# Nanobody variants against a HigA family antidote protein

The target is the addiction module antidote protein, HigA family, from Alphaproteobacteria.

Target sequence: MEAHGLSVTDAASHLGVTRQALTNLLTGKAGLSAEMAIRFEKVFGTRAQTLLKMQLSFELAQARANEDGIKVNPLAA

Starting nanobody, numbered sequentially along the chain: QLQLVESGGGLVQAGGSMRLSCAASRNILFDTMGWHRQAPGKQRELVAKIFLDTTSYADSVKGRFTISRDNTKNTVYLQMNSLKVEDTAVYYCAAADLLNQYRYWGQGTQVTVSS

The two are predicted to dock like this:
Amino acid sequence: MEAHGLSVTDAASHLGVTRQALTNLLTGKAGLSAEMAIRFEKVFGTRAQTLLKMQLSFELAQARANEDGIKVNPLAA
Amino acid sequence: QLQLVESGGGLVQAGGSMRLSCAASRNILFDTMGWHRQAPGKQRELVAKIFLDTTSYADSVKGRFTISRDNTKNTVYLQMNSLKVEDTAVYYCAAADLLNQYRYWGQGTQVTVSS
């Protein structure tokens, strides 16, 4: 494992995406897609499934923290 | 943009254990998270870092310290075992966008190891 001074611009080049696409991911404006997860796996080595599971855990935890605001019409008895 | 708050420091006897926590104000999945420490009169040094599922440690703490994170809580931990007097320092949590330079720093938490 190596310490890196890898800029966002250089990382975007390695990933084969625009700097803006990567920035959107890093700032939370976009979620991790399956394609991007595969790009991360090819460049950084962490398995795509592991990355997607990490994101799923975060997203579900965030949604549950605010679940009172998720309004539904329950099925009547 | 990103706030980091350390906790868990305090006084501990040599040979003891302590866990530090660093709570982040947003998702840190794609950040490199690092623990640094600064003892009195010394330069700040990297102790441990984590990026995705990859970890790295300073030689002085290998086998004794473990960095981990809980993505559901946006929290990074430093488990410190077999503590030595020379581990006494202020411990700082830091974050870098991806693999860039560390841009975000916590306030620090004091760890004091007495013999």

Every structure and outcome here is a prediction, with no experimental measurement behind it.

## 1. F30W/L52V

F30W/L52V is predicted to destabilize the complex relative to the starting design, our first baseline. In CDR1, F30 sits against target L25, L26, L32 and F40, while L52 in CDR2 meets target F44, T46 and L51. Tryptophan may crowd one site and valine underfill the other, but the variant has no reliable pose to check.

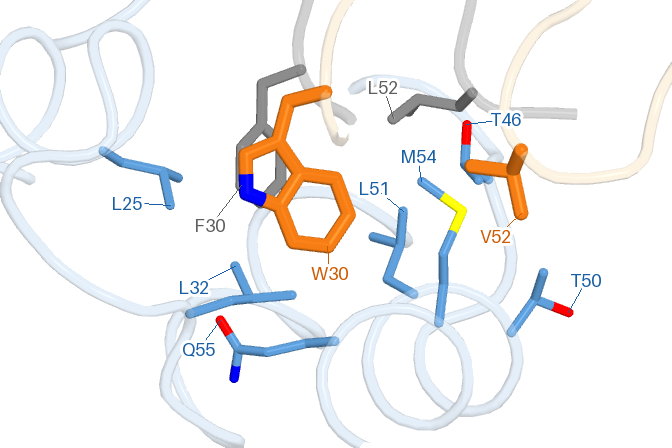
F30W/L52V near target L25, L32, T46 and L51, with old side chains gray, new ones orange and target residues blue. These views use one predicted model apiece and draw its polar contacts as dashes; the description keeps to bonds found in a majority of the models.

## 2. K49R/L99I/N100P

With K49R/L99I/N100P, the modelled interface deteriorates sharply. Binder K49 only grazes target H4, but L99 and N100 in CDR3 form main-chain hydrogen bonds with target L6. Proline lacks an amide hydrogen and restricts the backbone, so it could disrupt this pairing, although the variant's placement is uncertain.

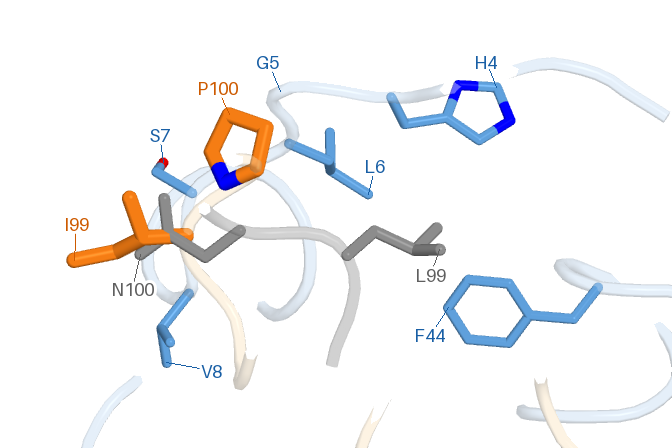
L99I/N100P overlaid on the baseline pose, beside target H4, L6 and F44.

## 3. S56D/L99V

S56D/L99V comes out behind in the prediction. S56 in CDR2 has no consistent partner, whereas binder L99 rests on target H4, L6 and F44. The shorter valine may not reach as well, but without a dependable pose I cannot separate that from the added charge.

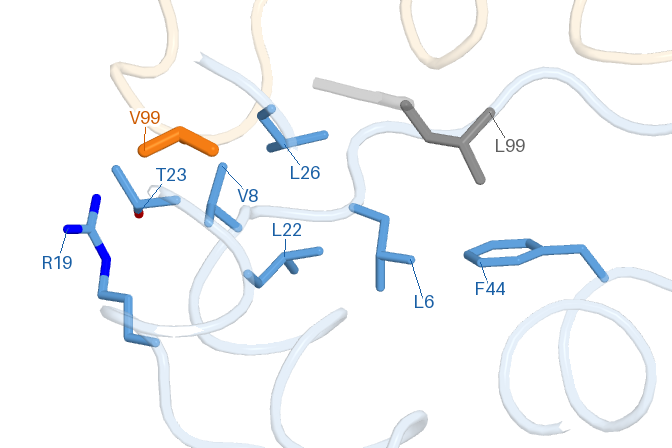
L99V superimposed on the baseline pose, with target L6, V8 and F44.

## 4. F30Y/L99F

F30Y/L99F is predicted to destabilize the complex severely. It adds a hydroxyl where the binder meets target L25, L26 and F40, and a rigid ring where it meets target L6 and F44. Buried polarity and crowding are both plausible costs, though no clear binding mode emerges.

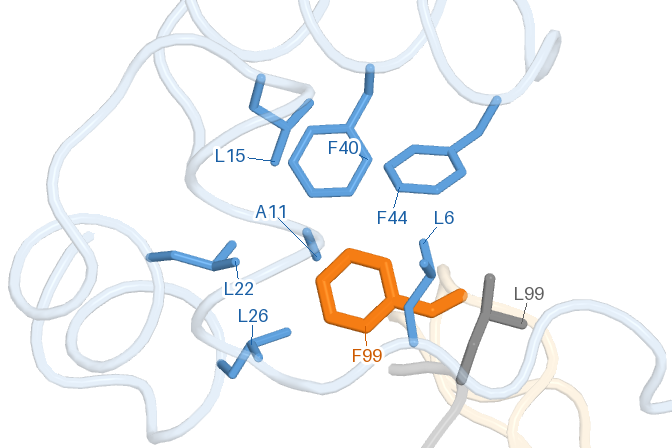
L99F among target L6, L22, F40 and F44.

## 5. N27W

N27W is predicted to stabilize the complex greatly and becomes the baseline. The CDR1 asparagine touched only target F58. Tryptophan keeps that contact, spreads over target L25, G28 and Q55, and hydrogen-bonds to the backbone of L25 and L26. The indole probably suits this site because it combines a broad nonpolar face with an NH donor. Binder R26 and framework L46 also gain contacts with target T27 and E2, respectively.

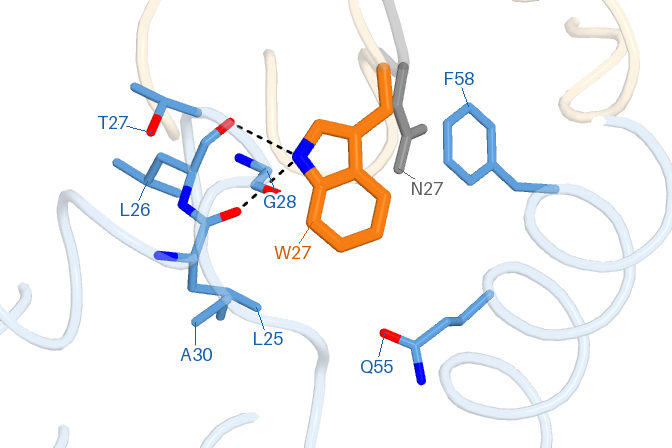
N27W with target L25, L26, G28, Q55 and F58.

## 6. K49W/A96F/N100I

K49W/A96F/N100I falls far behind the new baseline in the prediction. The nanobody docks differently: F96 in CDR3 takes over contact with target E2 from K49, while W49 and I100 have no stable partners. Position 100 loses its backbone bond to target L6, a likely cost, though no single change can be blamed.

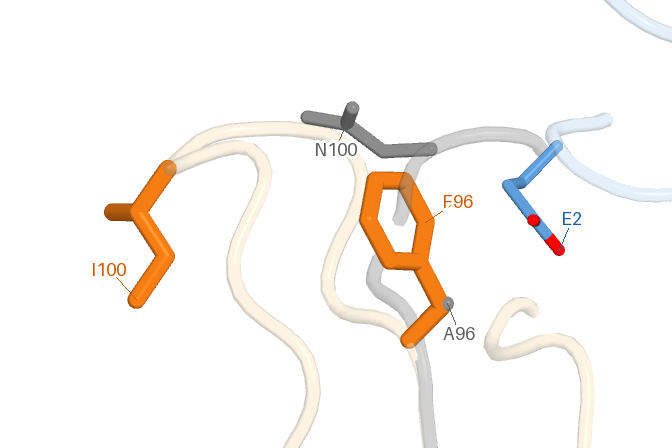
A96F/N100I and target E2, with the previous binder overlaid on the new pose.

## 7. K49R/Y102E

The modelled interface deteriorates markedly with K49R/Y102E. In the baseline, binder K49 lies against target E2, which binder Y102 just brushes. A glutamate at 102 might repel E2, and arginine might fit poorly at 49, but the variant cannot be placed with confidence.

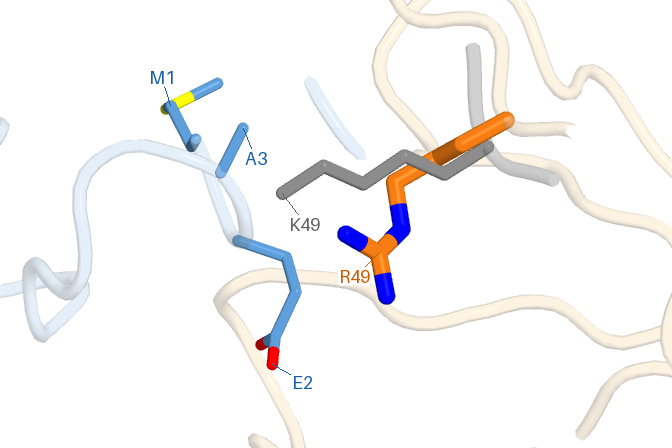
K49R beside target M1, E2 and A3.

## 8. T55I/D97E/L98M

With T55I/D97E/L98M, the modelled interface improves, and all three changes carry forward. In CDR3, the longer E97 settles against target V8, which aspartate hardly reached. M98 keeps target L26 and F40 and trades L22 for F44, perhaps because its flexible chain follows the hydrophobic surface better. Binder N100 adds a backbone hydrogen bond to target H4. I55 in CDR2 makes no steady contact, and the individual contributions remain unresolved.

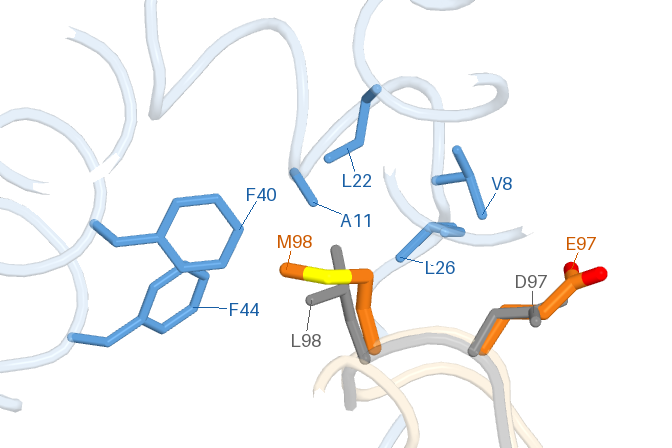
D97E/L98M with target V8, L26, F40 and F44.

## 9. Y102F

Y102F comes out about level in the prediction, so the baseline keeps tyrosine. Without its hydroxyl, this CDR3 residue no longer rests on target H4, suggesting that the contact contributes little.

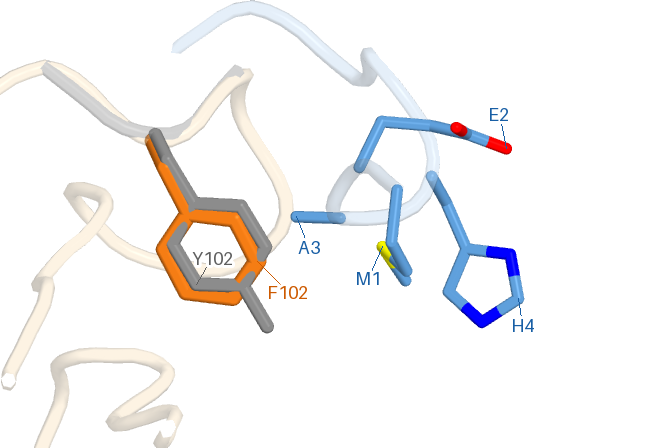
Y102F near target E2, A3 and H4.

## 10. L52Q

L52Q is predicted to destabilize the complex strongly. Leucine lies against target F44, T46 and L51, whereas glutamine leaves them for M54. Binder R26 also loses its hydrogen bond to the target L26 backbone, and new contacts elsewhere do not compensate. A polar amide seems a poor match for this largely nonpolar patch.

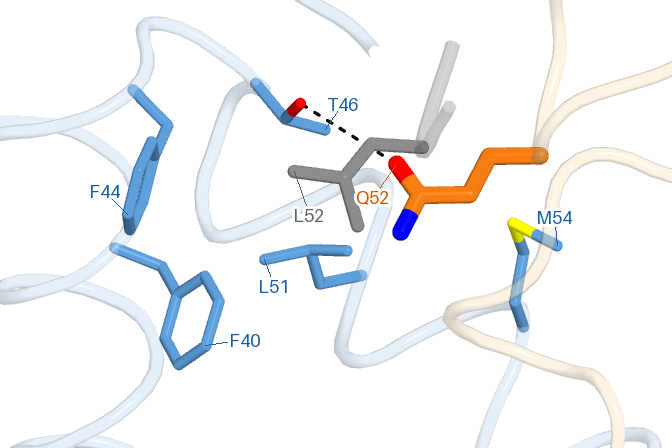
L52Q among target F44, T46, L51 and M54.

## 11. T32H/K49A

T32H/K49A comes out far behind in the prediction. T32 in CDR1 leans on target H4, but histidine merely grazes A3, and A49 gives up lysine's faint contacts with target E2 and H4. The cost may partly lie in CDR3: despite gains at 97 and 98, L99 loses target F44 and N100 loses its backbone bond to target H4.

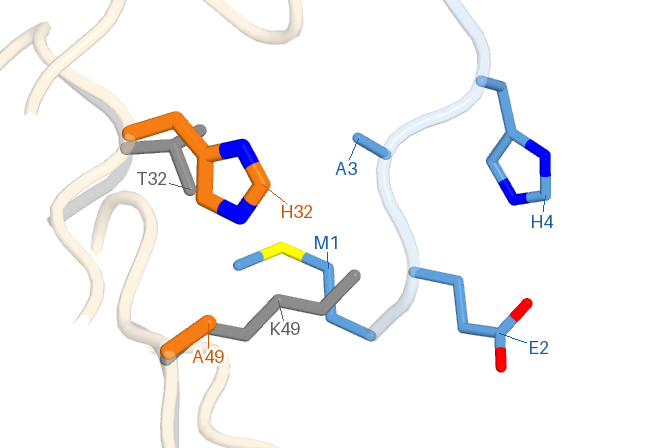
T32H/K49A beside target E2, A3 and H4.

## 12. F30I/T54K

F30I/T54K comes out ahead in the prediction, and both changes join the baseline. I30 retains target L25, L26 and F40 but releases L32, which binder L29 picks up. Binder W27 and N71 gain contacts with target Q55 and M54, respectively. The smaller isoleucine may let CDR1 seat more closely, though K54 in CDR2, now skimming target F44, G45 and T46, could also contribute.

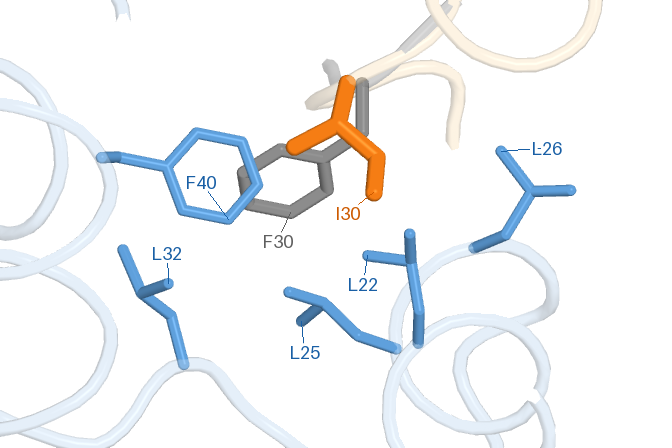
F30I with target L25, L26, L32 and F40.

## 13. W27Y/T32I/L52W

W27Y/T32I/L52W makes the modelled interface deteriorate steeply. It removes the indole that bonds to the backbone of target L25 and L26, alters a marginal contact with H4, and adds bulk where leucine met target F44, T46 and L51. Positions 27 and 52 are the likelier causes, but no trustworthy pose confirms this.

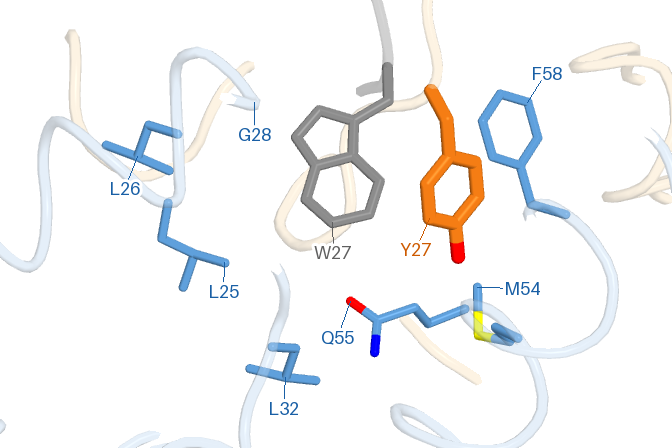
W27Y near target L25, L26, Q55 and F58.

## 14. F51Y

F51Y is predicted to destabilize the complex greatly. The CDR2 phenylalanine sits against target F44, and adding just a hydroxyl leaves the nanobody without a well-defined pose. That oxygen may lack room or a hydrogen-bond partner.

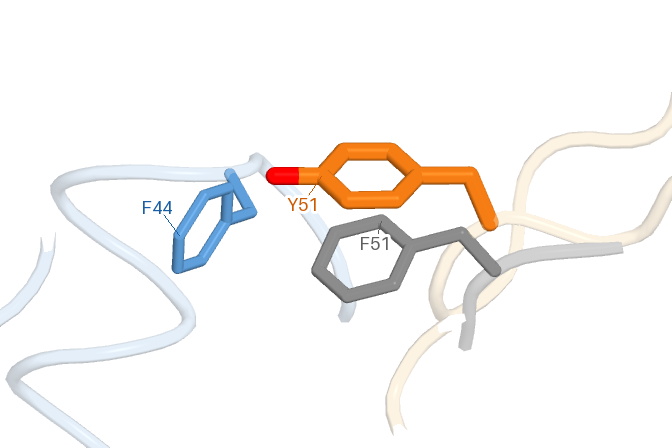
F51Y placed on the baseline pose, next to target F44.

## 15. R26W

R26W lands far behind the baseline in the prediction. The CDR1 arginine lies along target L26 and T27 and hydrogen-bonds to the L26 backbone. A rigid indole probably cannot reproduce the reach of that flexible donor, although the variant's geometry is unresolved.

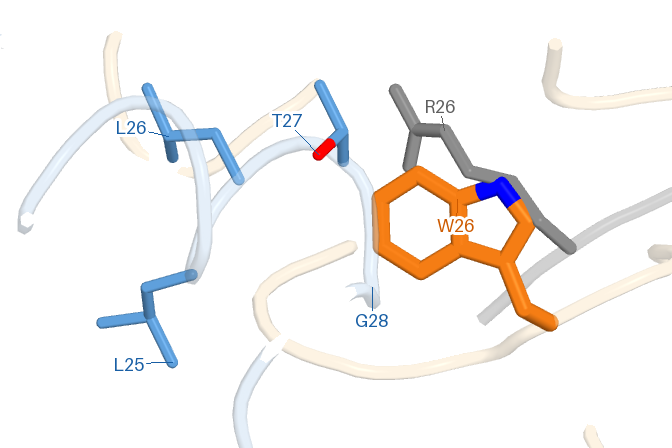
R26W beside target L25, L26, T27 and G28.

## 16. R26G/L99I/Y102T

The modelled interface deteriorates severely with R26G/L99I/Y102T, and no reliable pose remains. Glycine removes the side chain that bonds to target L26, isoleucine branches beside the backbone pairing with target L6, and threonine replaces the ring resting on target H4. Any of these could contribute.

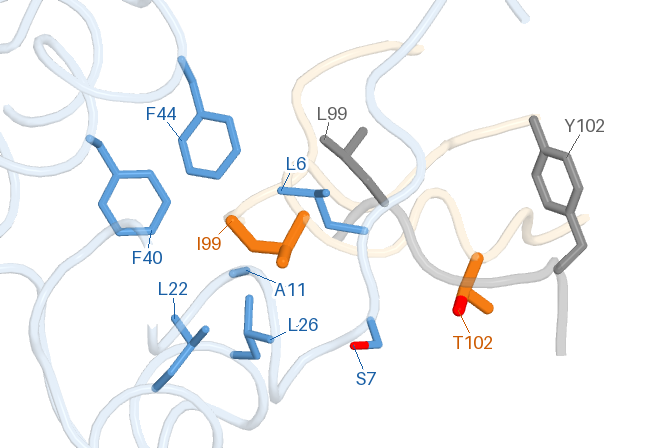
L99I/Y102T with target L6, S7, F40 and F44.

## 17. W27Y/L29M/N100Y

W27Y/L29M/N100Y is predicted to destabilize the complex substantially. Binder M29 keeps target L32 and M54, and Y100 preserves the backbone bond to target L6 while adding contact with L6 and S7. Y27, however, retains only target F58, losing the indole's hydrogen bonds and wider packing. That looks like the main cost, though it is not isolated.

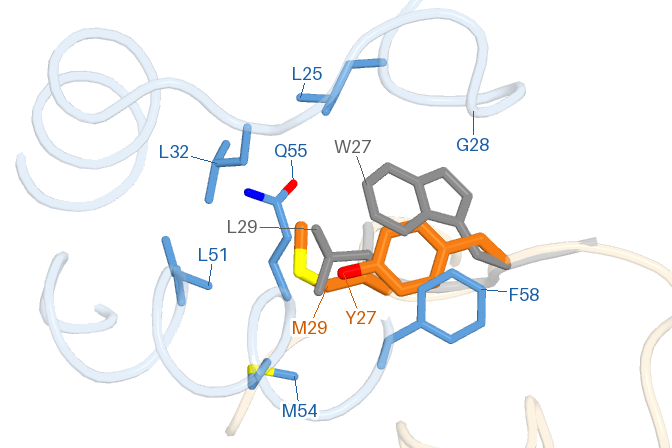
W27Y/L29M among target L25, L32, M54 and F58.

## What the predictions favor

The best design is variant 12, which carries N27W/F30I/T54K/T55I/D97E/L98M and comes out far ahead of the start, with a confidently modelled interface.

Final sequence: QLQLVESGGGLVQAGGSMRLSCAASRWILIDTMGWHRQAPGKQRELVAKIFLDKISYADSVKGRFTISRDNTKNTVYLQMNSLKVEDTAVYYCAAAEMLNQYRYWGQGTQVTVSS

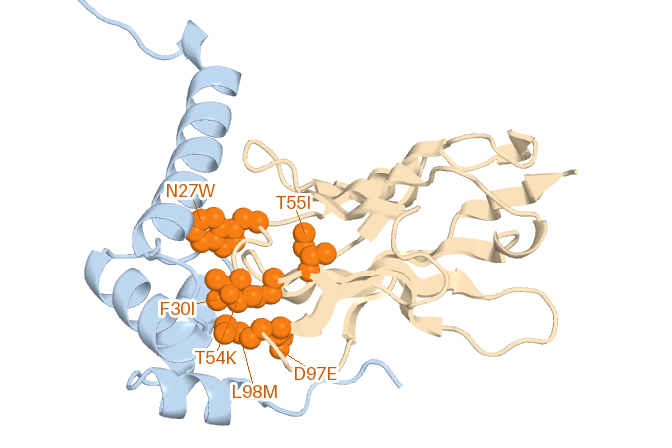
The final complex, with the target pale blue, the binder pale orange and side chains that differ from the start as orange spheres.

The predictions favor well-fitted hydrophobic side chains, supported by hydrogen bonds to the target's backbone. In CDR1, the clearest preference is tryptophan at 27, spanning target L25 to F58, with arginine beside it at 26. Isoleucine works at 30, at least alongside K54. In CDR2, F51 and L52 supply nonpolar cover for target F44, while D53, never varied, hydrogen-bonds to target T46. In CDR3, the favored arrangement has E97 reaching target V8, a flexible M98 against target F40 and F44, and L99 and N100 pairing with the target L6 backbone.

Single changes argue against added polarity at binder positions 51 and 52 and against tryptophan at 26, while the Y102 hydroxyl appears dispensable. Larger aromatics at 30 and replacements of T32, K49, L99 or N100 also look risky, though they appear only in combination with other changes.